# Reshaping a nanobody against a BrnT family toxin

The target is a BrnT family toxin from Hyphomicrobiales, or possibly one domain of it. The site is a surface of strands bordered by loops and a helix. Every structure and outcome here is a computational prediction, and nothing has been measured in an assay.

Target sequence: MGQNATCSWHDEKREIVFRSRGIDFADLEAFFCDSQAIVRLDDRRDYGEQRFNMLAREFGVVLNITFTPRAGRYHLISARIANRKEREIYAEAKR

Starting nanobody, 123 residues: QVQLVESGGGLVQAGGSLRLSCAASGRSVSEYVMAWFRQAPGKEREFVAAVLSEDYTEYADSVKGRFTISRDNAKNTVFLQMNSLKPEDTAVYYCAAIDKGGYVNLPRGYDYWGQGTQVTVSS

Structure prediction before any mutation:
């Protein structure tokens, strides 16, 4: 179990996502500071806990970040580059 | 379907406080993401705050540290405590609810809206 001031994660998942997508969970704190971030409840199935999807921009990229709030931190479940539809939704919100 | 009625608006001097209430009927507020939006004259309706779950809330940056959203399931009511009010907080405040997955910061994602309550902050 890894963490920084803002986020926590499972170290195995951090490694998998980094290897497959080039996204390091340890670098995602700044995305939670995006004042234009948009969030939704991830209700695709019952996970035994509530999960949320956030579209946020930092470092010139929009990510889709899946997280659950846990003990004062955002526990990171997954992260990927936003697809075109998600980038369009994010751009609409900024307008 | 859920019906939402806001109350608690009024005139207040800068630096003052107000507490808005959103009374729901027809369905429990616990079934929804509940949110507050506001609309100043000549501006688009903008996100203020949402309670997404018992443990998670979102706030617009402009209100963080001053406003607190809360939900009372027993009273079927959502509240917005507004402290340290500024003239730029002057707006009609709307309560809103989503019963399906939509982005909580966007008005178009919300299925149910109240009629609004006016908040006016004088300098």
């Amino acid at each position: 179990m890894g963490q920084n001031a803002t986020c926590s994660w499972h170290d195995e998942k951090r490694e998998i996502v980094f290897r497959s997508r080039g996204i390091d969970f340890a670098d995602l704190e700044a995305f939670f500071c995006d004042s234009q971030a948009i969030v939704r409840l991830d209700d695709r199935r019952d996970y035994g806990e509530q999960r949320f999807n956030m579209l946020a921009r930092e470092f010139g990229v929009v990510l889709n970040i899946t997280f659950t709030p846990r003990a004062g931190r955002y526990h990171l479940i997954s992260a990927r580059i936003a697809n075109r539809k998600e980038r369009e939704i994010y751009a609409e919100a900024k307008r | 379907q859920v019906q939402l009625v806001e109350s608690g608006g009024g005139l207040v001097q800068a630096g003052g406080s107000l507490r808005l209430s959103c009374a729901a009927s027809g369905r429990s507020v616990s079934e929804y993401v509940m949110a507050w939006f506001r609309q100043a004259p000549g501006k688009e309706r903008e996100f203020v705050a949402a309670v997404l779950s018992e443990d998670y809330t979102e706030y617009a940056d402009s209100v963080k540290g001053r406003f607190t959203i809360s939900r009372d399931n027993a009273k079927n009511t959502v509240f917005l405590q507004m402290n340290s009010l500024k003239p730029e907080d002057t707006a009609v405040y709307y309560c809103a609810a989503i019963d399906k997955g939509g982005y909580v910061n966007l008005p178009r994602g919300y299925d149910y809206w109240g009629q609004g309550t006016q908040v006016t902050v004088s300098s």

Numbering runs sequentially along each chain, without an antibody scheme.

In the binder's CDR2 loop, L52 and Y56 rest against target F52. In CDR3, Y103 lies across target I38, V39, R40, L55 and I89, while R108 forms a salt bridge with target E92. Each variant is made from, and compared with, the working design, meaning the best so far.

## 1. S53I and V104Q

With S53I in CDR2 and V104Q in CDR3, the modelled interface deteriorates sharply. Isoleucine cannot make serine's hydrogen bond to target Q50, and glutamine replaces a strand-favoring valine that pairs backbones with target V39. The variant has no reliable pose, and either swap could be responsible.

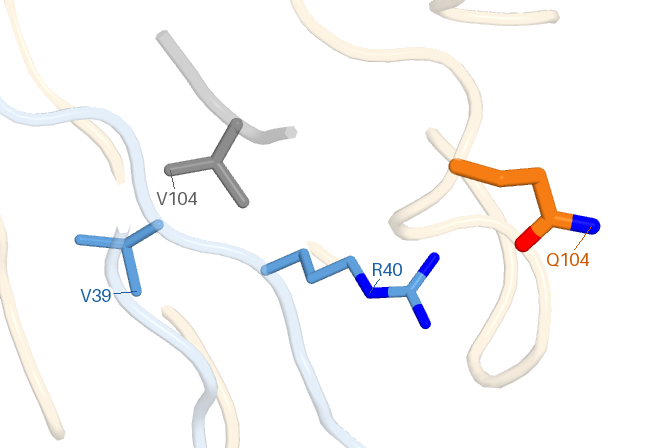
V104Q beside target V39 and R40, overlaid on the earlier pose, with the old side chain gray, the new one orange and target residues blue. Each close-up shows one of several predicted models, with close polar atoms joined by dashes; a bond that most other predictions lack is treated as absent in the text.

## 2. G101A and Y103H

Predicted affinity decreases greatly with the CDR3 swaps G101A and Y103H. Beforehand, the glycine backbone hydrogen-bonds to target D43, and tyrosine covers the largely hydrophobic patch around target I38. Alanine may restrict the loop, and histidine may be too small and polar, but the binder's placement is too uncertain to tell.

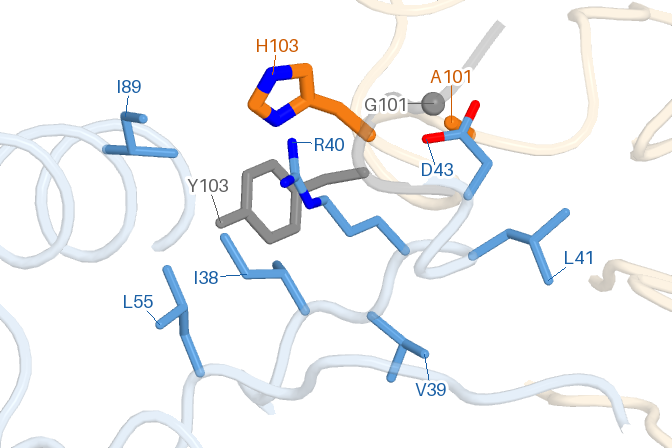
Y103H and G101A overlaid on the earlier pose, near target I38, R40, D43, L55 and I89.

## 3. S53T

S53T alone improves the modelled interface and enters the working design. Threonine keeps the hydrogen bond to target Q50 and adds packing against target L41, Q50 and F52. Its extra methyl group apparently outweighs a lost contact between binder Y56 and target Y74.

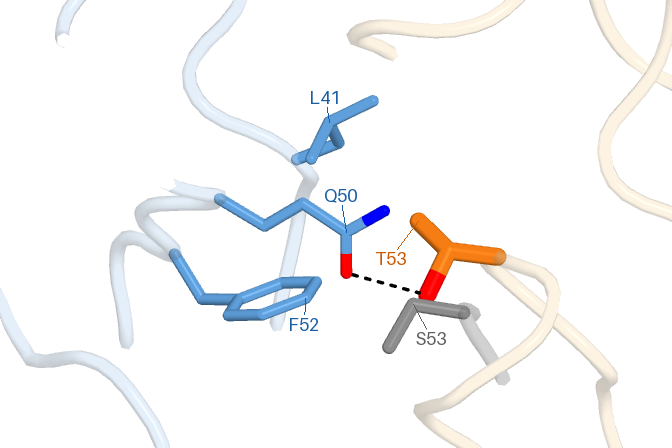
S53T with target L41, Q50 and F52.

## 4. T53I and Y56W

Pairing T53I with Y56W in CDR2 decreases predicted affinity steeply and leaves no dependable pose. Isoleucine removes the hydroxyl that bonds to target Q50, while tryptophan may be too bulky for tyrosine's place against target F52, F67 and P69. The effects cannot be separated.

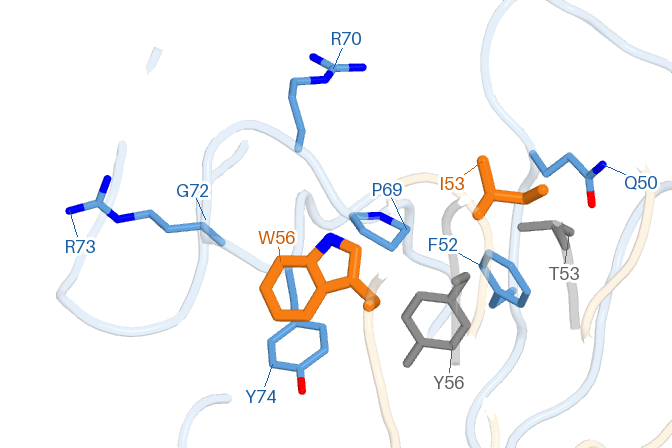
Y56W and T53I with target residues including Q50, F52, P69 and Y74.

## 5. L52N and D55E

The CDR2 swaps L52N and D55E make the modelled interface deteriorate badly. Asparagine puts a polar amide where leucine meets target F52, and glutamate lengthens an acidic side chain that has no steady partner. Lost hydrophobic packing is a plausible cause, though no trustworthy pose emerges to support it.

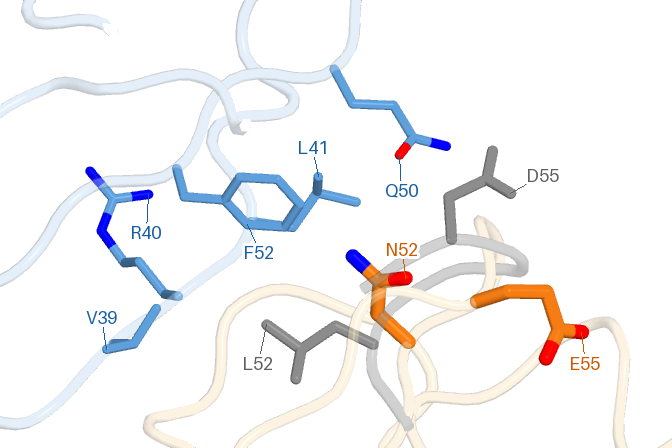
L52N and D55E superimposed on the earlier pose, near target V39, R40, L41, Q50 and F52.

## 6. D55S and Y103W

Predicted affinity increases greatly with D55S in CDR2 and Y103W in CDR3, and both are carried forward. Where aspartate has no stable contact, serine hydrogen-bonds to target Q50. Tryptophan retains tyrosine's packing partners and adds target N53, though it gives up a hydrogen bond to target R40. Binder L52 now also reaches that arginine. This variant alone cannot divide the credit.

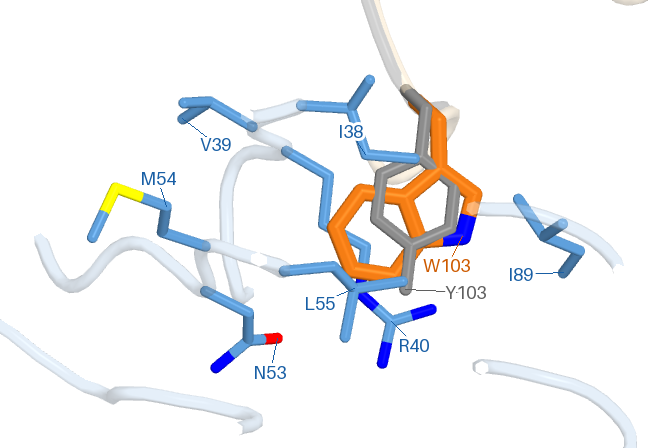
Y103W among target I38, V39, R40, N53, M54, L55 and I89.

## 7. N105S and R108L

After N105S and R108L in CDR3, the modelled interface deteriorates severely, and the binder cannot be placed with confidence. Serine may be too short to reproduce asparagine's hydrogen bond to the target V39 backbone, and leucine cannot keep the salt bridge to target E92. Either loss might matter.

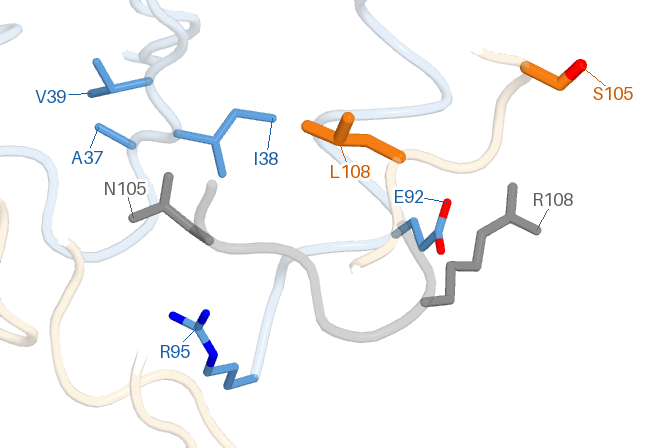
R108L and N105S overlaid on the earlier pose, with target A37, I38, V39, E92 and R95.

## 8. G101D and N105R

The CDR3 pair G101D and N105R brings a large decrease in predicted affinity. Glycine only grazes target R40, L41 and D43, and aspartate finds no lasting partner. Arginine lies against target I38 and A93 but lacks asparagine's bond to the target V39 backbone. Binder L52, T53 and D61 also lose contacts, suggesting a disturbance beyond the edited loop.

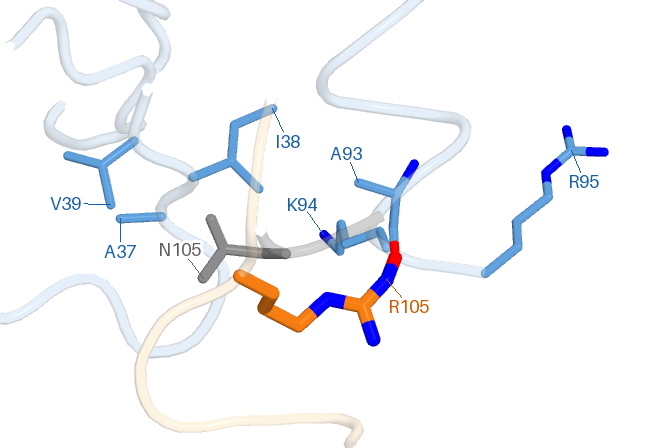
N105R beside target A37, I38, V39, A93, K94 and R95.

## 9. P107L and R108S

The modelled interface improves with P107L and R108S in CDR3, making this the working design. Leucine reaches target S35, whereas proline has no steady contact. Serine gives up the salt bridge to target E92 and sits against target R95.

The pose shifts as well. Binder N105 now hydrogen-bonds to the backbone of target S35 and A37, and binder E58 to target Y74, while binder L52, T53 and E58 shed some packing. The gain may come from this rearrangement, which cannot be assigned to either swap.

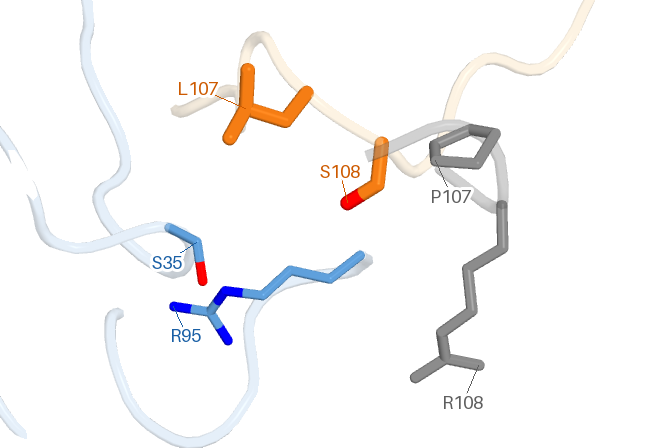
R108S and P107L with target S35 and R95, the old binder superimposed on the new pose.

## 10. N105L

On its own, N105L decreases predicted affinity sharply. Leucine touches target I38, but its side chain cannot hydrogen-bond to the backbone of target S35 and A37. The pose moves, separating binder L107 from target S35 and breaking the bond from binder E58 to target Y74. New packing elsewhere does not compensate, which suggests that asparagine's polar contacts help position the loop.

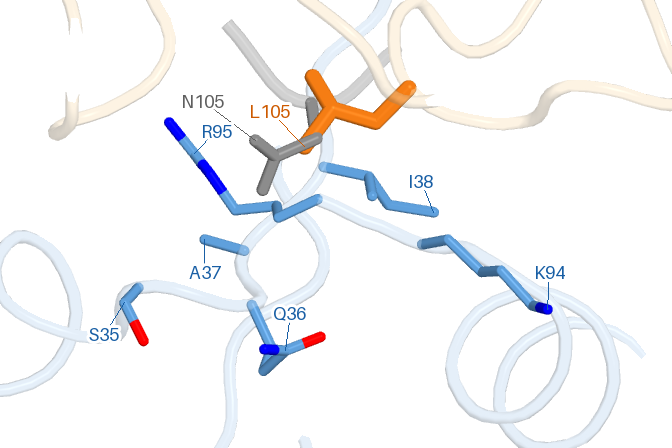
N105L with target S35, Q36, A37, I38, K94 and R95.

## 11. L107Y and S108A

L107Y with S108A leaves predicted affinity about level, so the working design stands. Tyrosine takes over leucine's contact with target S35, and alanine takes over serine's with target R95. The serine hydroxyl seems dispensable, and binder position 107 appears to have room for a ring.

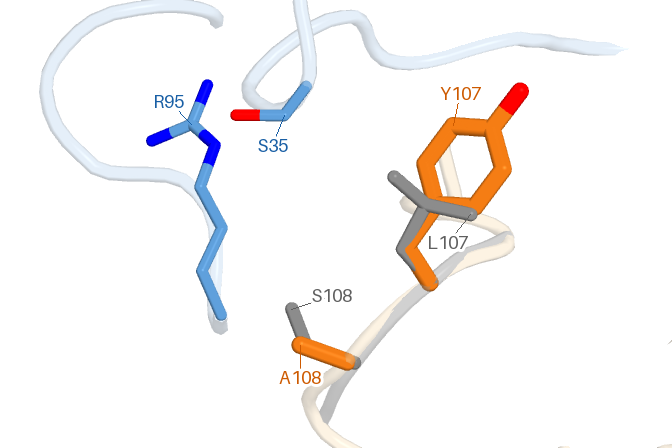
L107Y and S108A beside target S35 and R95.

## 12. L52I and Y56R

Under L52I and Y56R, the modelled interface deteriorates greatly, with no credible pose. Isoleucine changes the branching of a side chain that meets target F52. Arginine brings charge to tyrosine's hydrophobic site on target V39, F52, F67 and P69. That looks like the greater mismatch, although the variant does not isolate it.

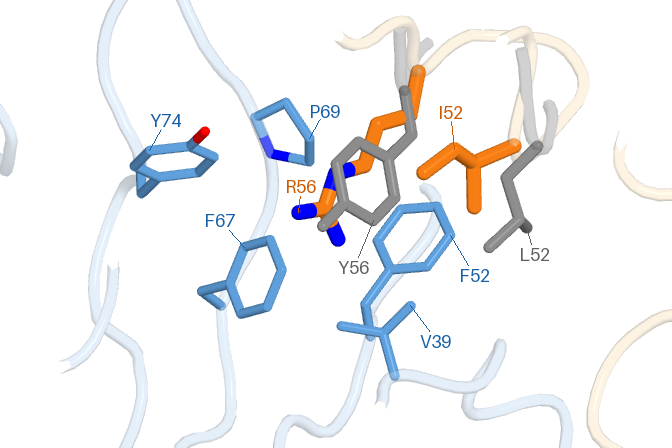
Y56R and L52I overlaid on the earlier pose, with target V39, F52, F67, P69 and Y74.

## 13. Y56V and D111L

Combining Y56V in CDR2 with D111L in CDR3 decreases predicted affinity heavily. Valine holds none of tyrosine's contacts, and leucine trades aspartate's salt bridge with target K94 for contact with target P69. The binder shifts, its L52 leaving target F52 and its T53 leaving target Q50. Removing an aromatic contact and a charge pair together probably unseats it.

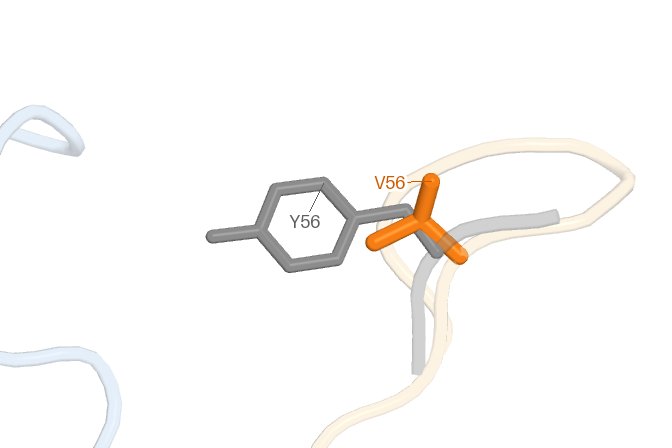
Y56V with the old binder superimposed on the new pose and no target residue near enough to draw.

## 14. N105H

The modelled interface is essentially unchanged by N105H, and asparagine stays. Histidine keeps the hydrogen bond to the target S35 backbone and the contact with target R95, losing the bond to target A37 but touching target Q36. Set beside leucine, this suggests that hydrogen bonding matters more here than exact shape.

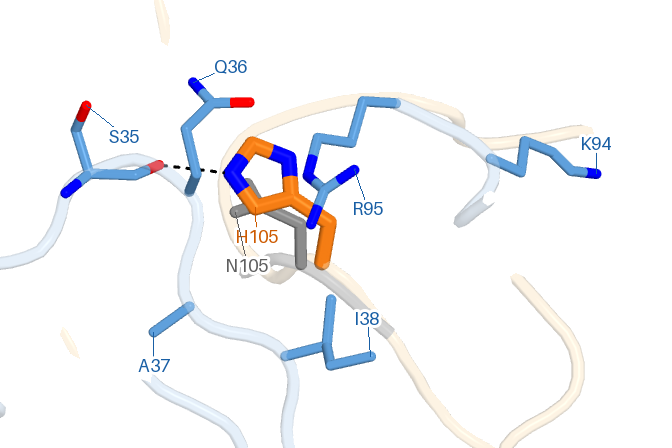
N105H with target S35, Q36, A37, I38, K94 and R95.

## 15. T53N and S108K

Predicted affinity decreases with T53N and S108K. Asparagine still bonds to target Q50 but lacks threonine's packing against target Q50 and F52. Lysine exchanges contact with target R95 for a hydrogen bond to target Q36. Binder N105 also loses target R95, and binder D111 loses its salt bridge, so the cost could arise in either loop.

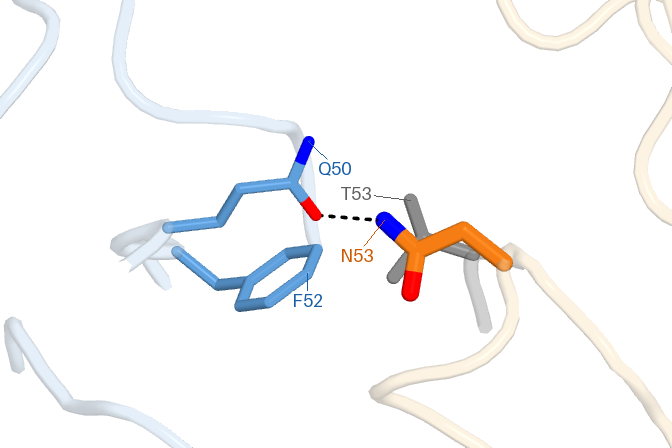
T53N beside target Q50 and F52.

## 16. W103Y and S108Y

With W103Y and S108Y, the modelled interface deteriorates. Binder Y103 keeps tryptophan's partners except target M54. Binder Y108 hydrogen-bonds to target Q36 and lies against target Q36, K94 and R95, while binder N105 loses its contact with that arginine. The added ring may crowd the loop despite its new contacts.

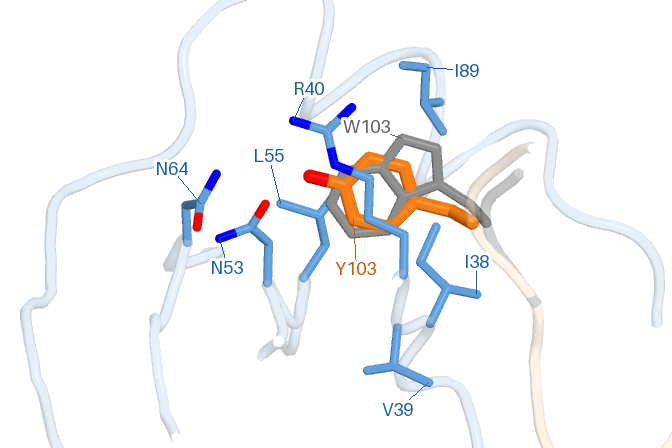
W103Y among target I38, V39, R40, N53, L55, N64 and I89.

## 17. W103Y

W103Y alone leaves predicted affinity about the same, and the working design keeps tryptophan. Contact with target M54 again disappears, while binder T53 regains target L41. This points to S108Y as the likely liability in variant 16. It also hints that D55S drives much of the gain in variant 6, although the pose has since shifted.

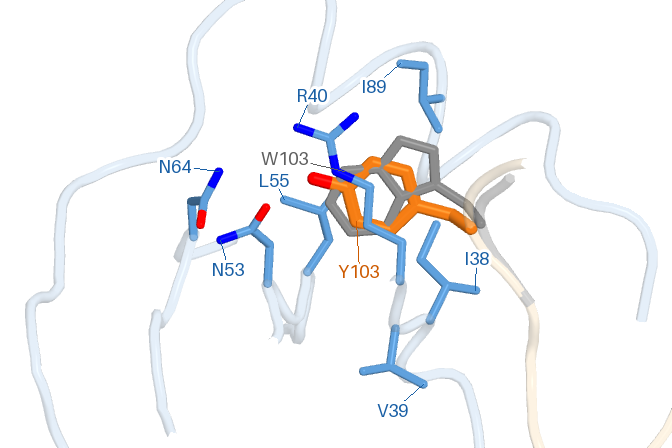
W103Y with target I38, V39, R40, N53, L55, N64 and I89.

## The resulting design

The best design overall is variant 9, carrying S53T, D55S, Y103W, P107L and R108S. Its interface is modelled with confidence, and its predicted affinity is far above that of the start.

Final sequence: QVQLVESGGGLVQAGGSLRLSCAASGRSVSEYVMAWFRQAPGKEREFVAAVLTESYTEYADSVKGRFTISRDNAKNTVFLQMNSLKPEDTAVYYCAAIDKGGWVNLLSGYDYWGQGTQVTVSS

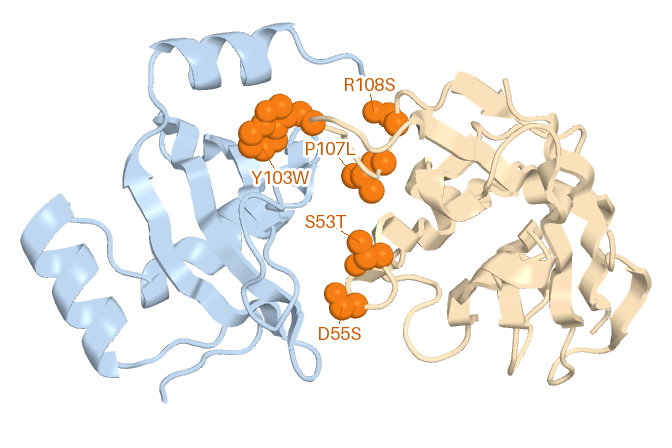
The whole final complex, with the target pale blue, the binder pale orange and side chains that differ from the start as orange spheres.

## What this target wants from a binder

In CDR3, the predictions favor a large aromatic at 103, either tryptophan or tyrosine, over target I38, L55 and I89, with binder V104 pairing backbones with target V39. Binder position 105 does best with asparagine or histidine, which can hydrogen-bond to the backbone of target S35. Leucine or tyrosine at 107 works alongside a small serine or alanine at 108, and binder D111 supplies a salt bridge to target K94.

In CDR2, they favor leucine at 52 and tyrosine at 56 on the hydrophobic surface around target F52. Threonine at 53 combines packing with a hydrogen bond to target Q50, which serine at 55 also engages.

The clearest swap to avoid is leucine at binder position 105, followed by tyrosine at 108. The predictions also disfavor isoleucine or asparagine at 53, histidine at 103, leucine or lysine at 108, serine or arginine at 105, and the replacements tried for binder L52, Y56, G101, V104 and D111. Those warnings come from paired swaps, so each is less certain on its own.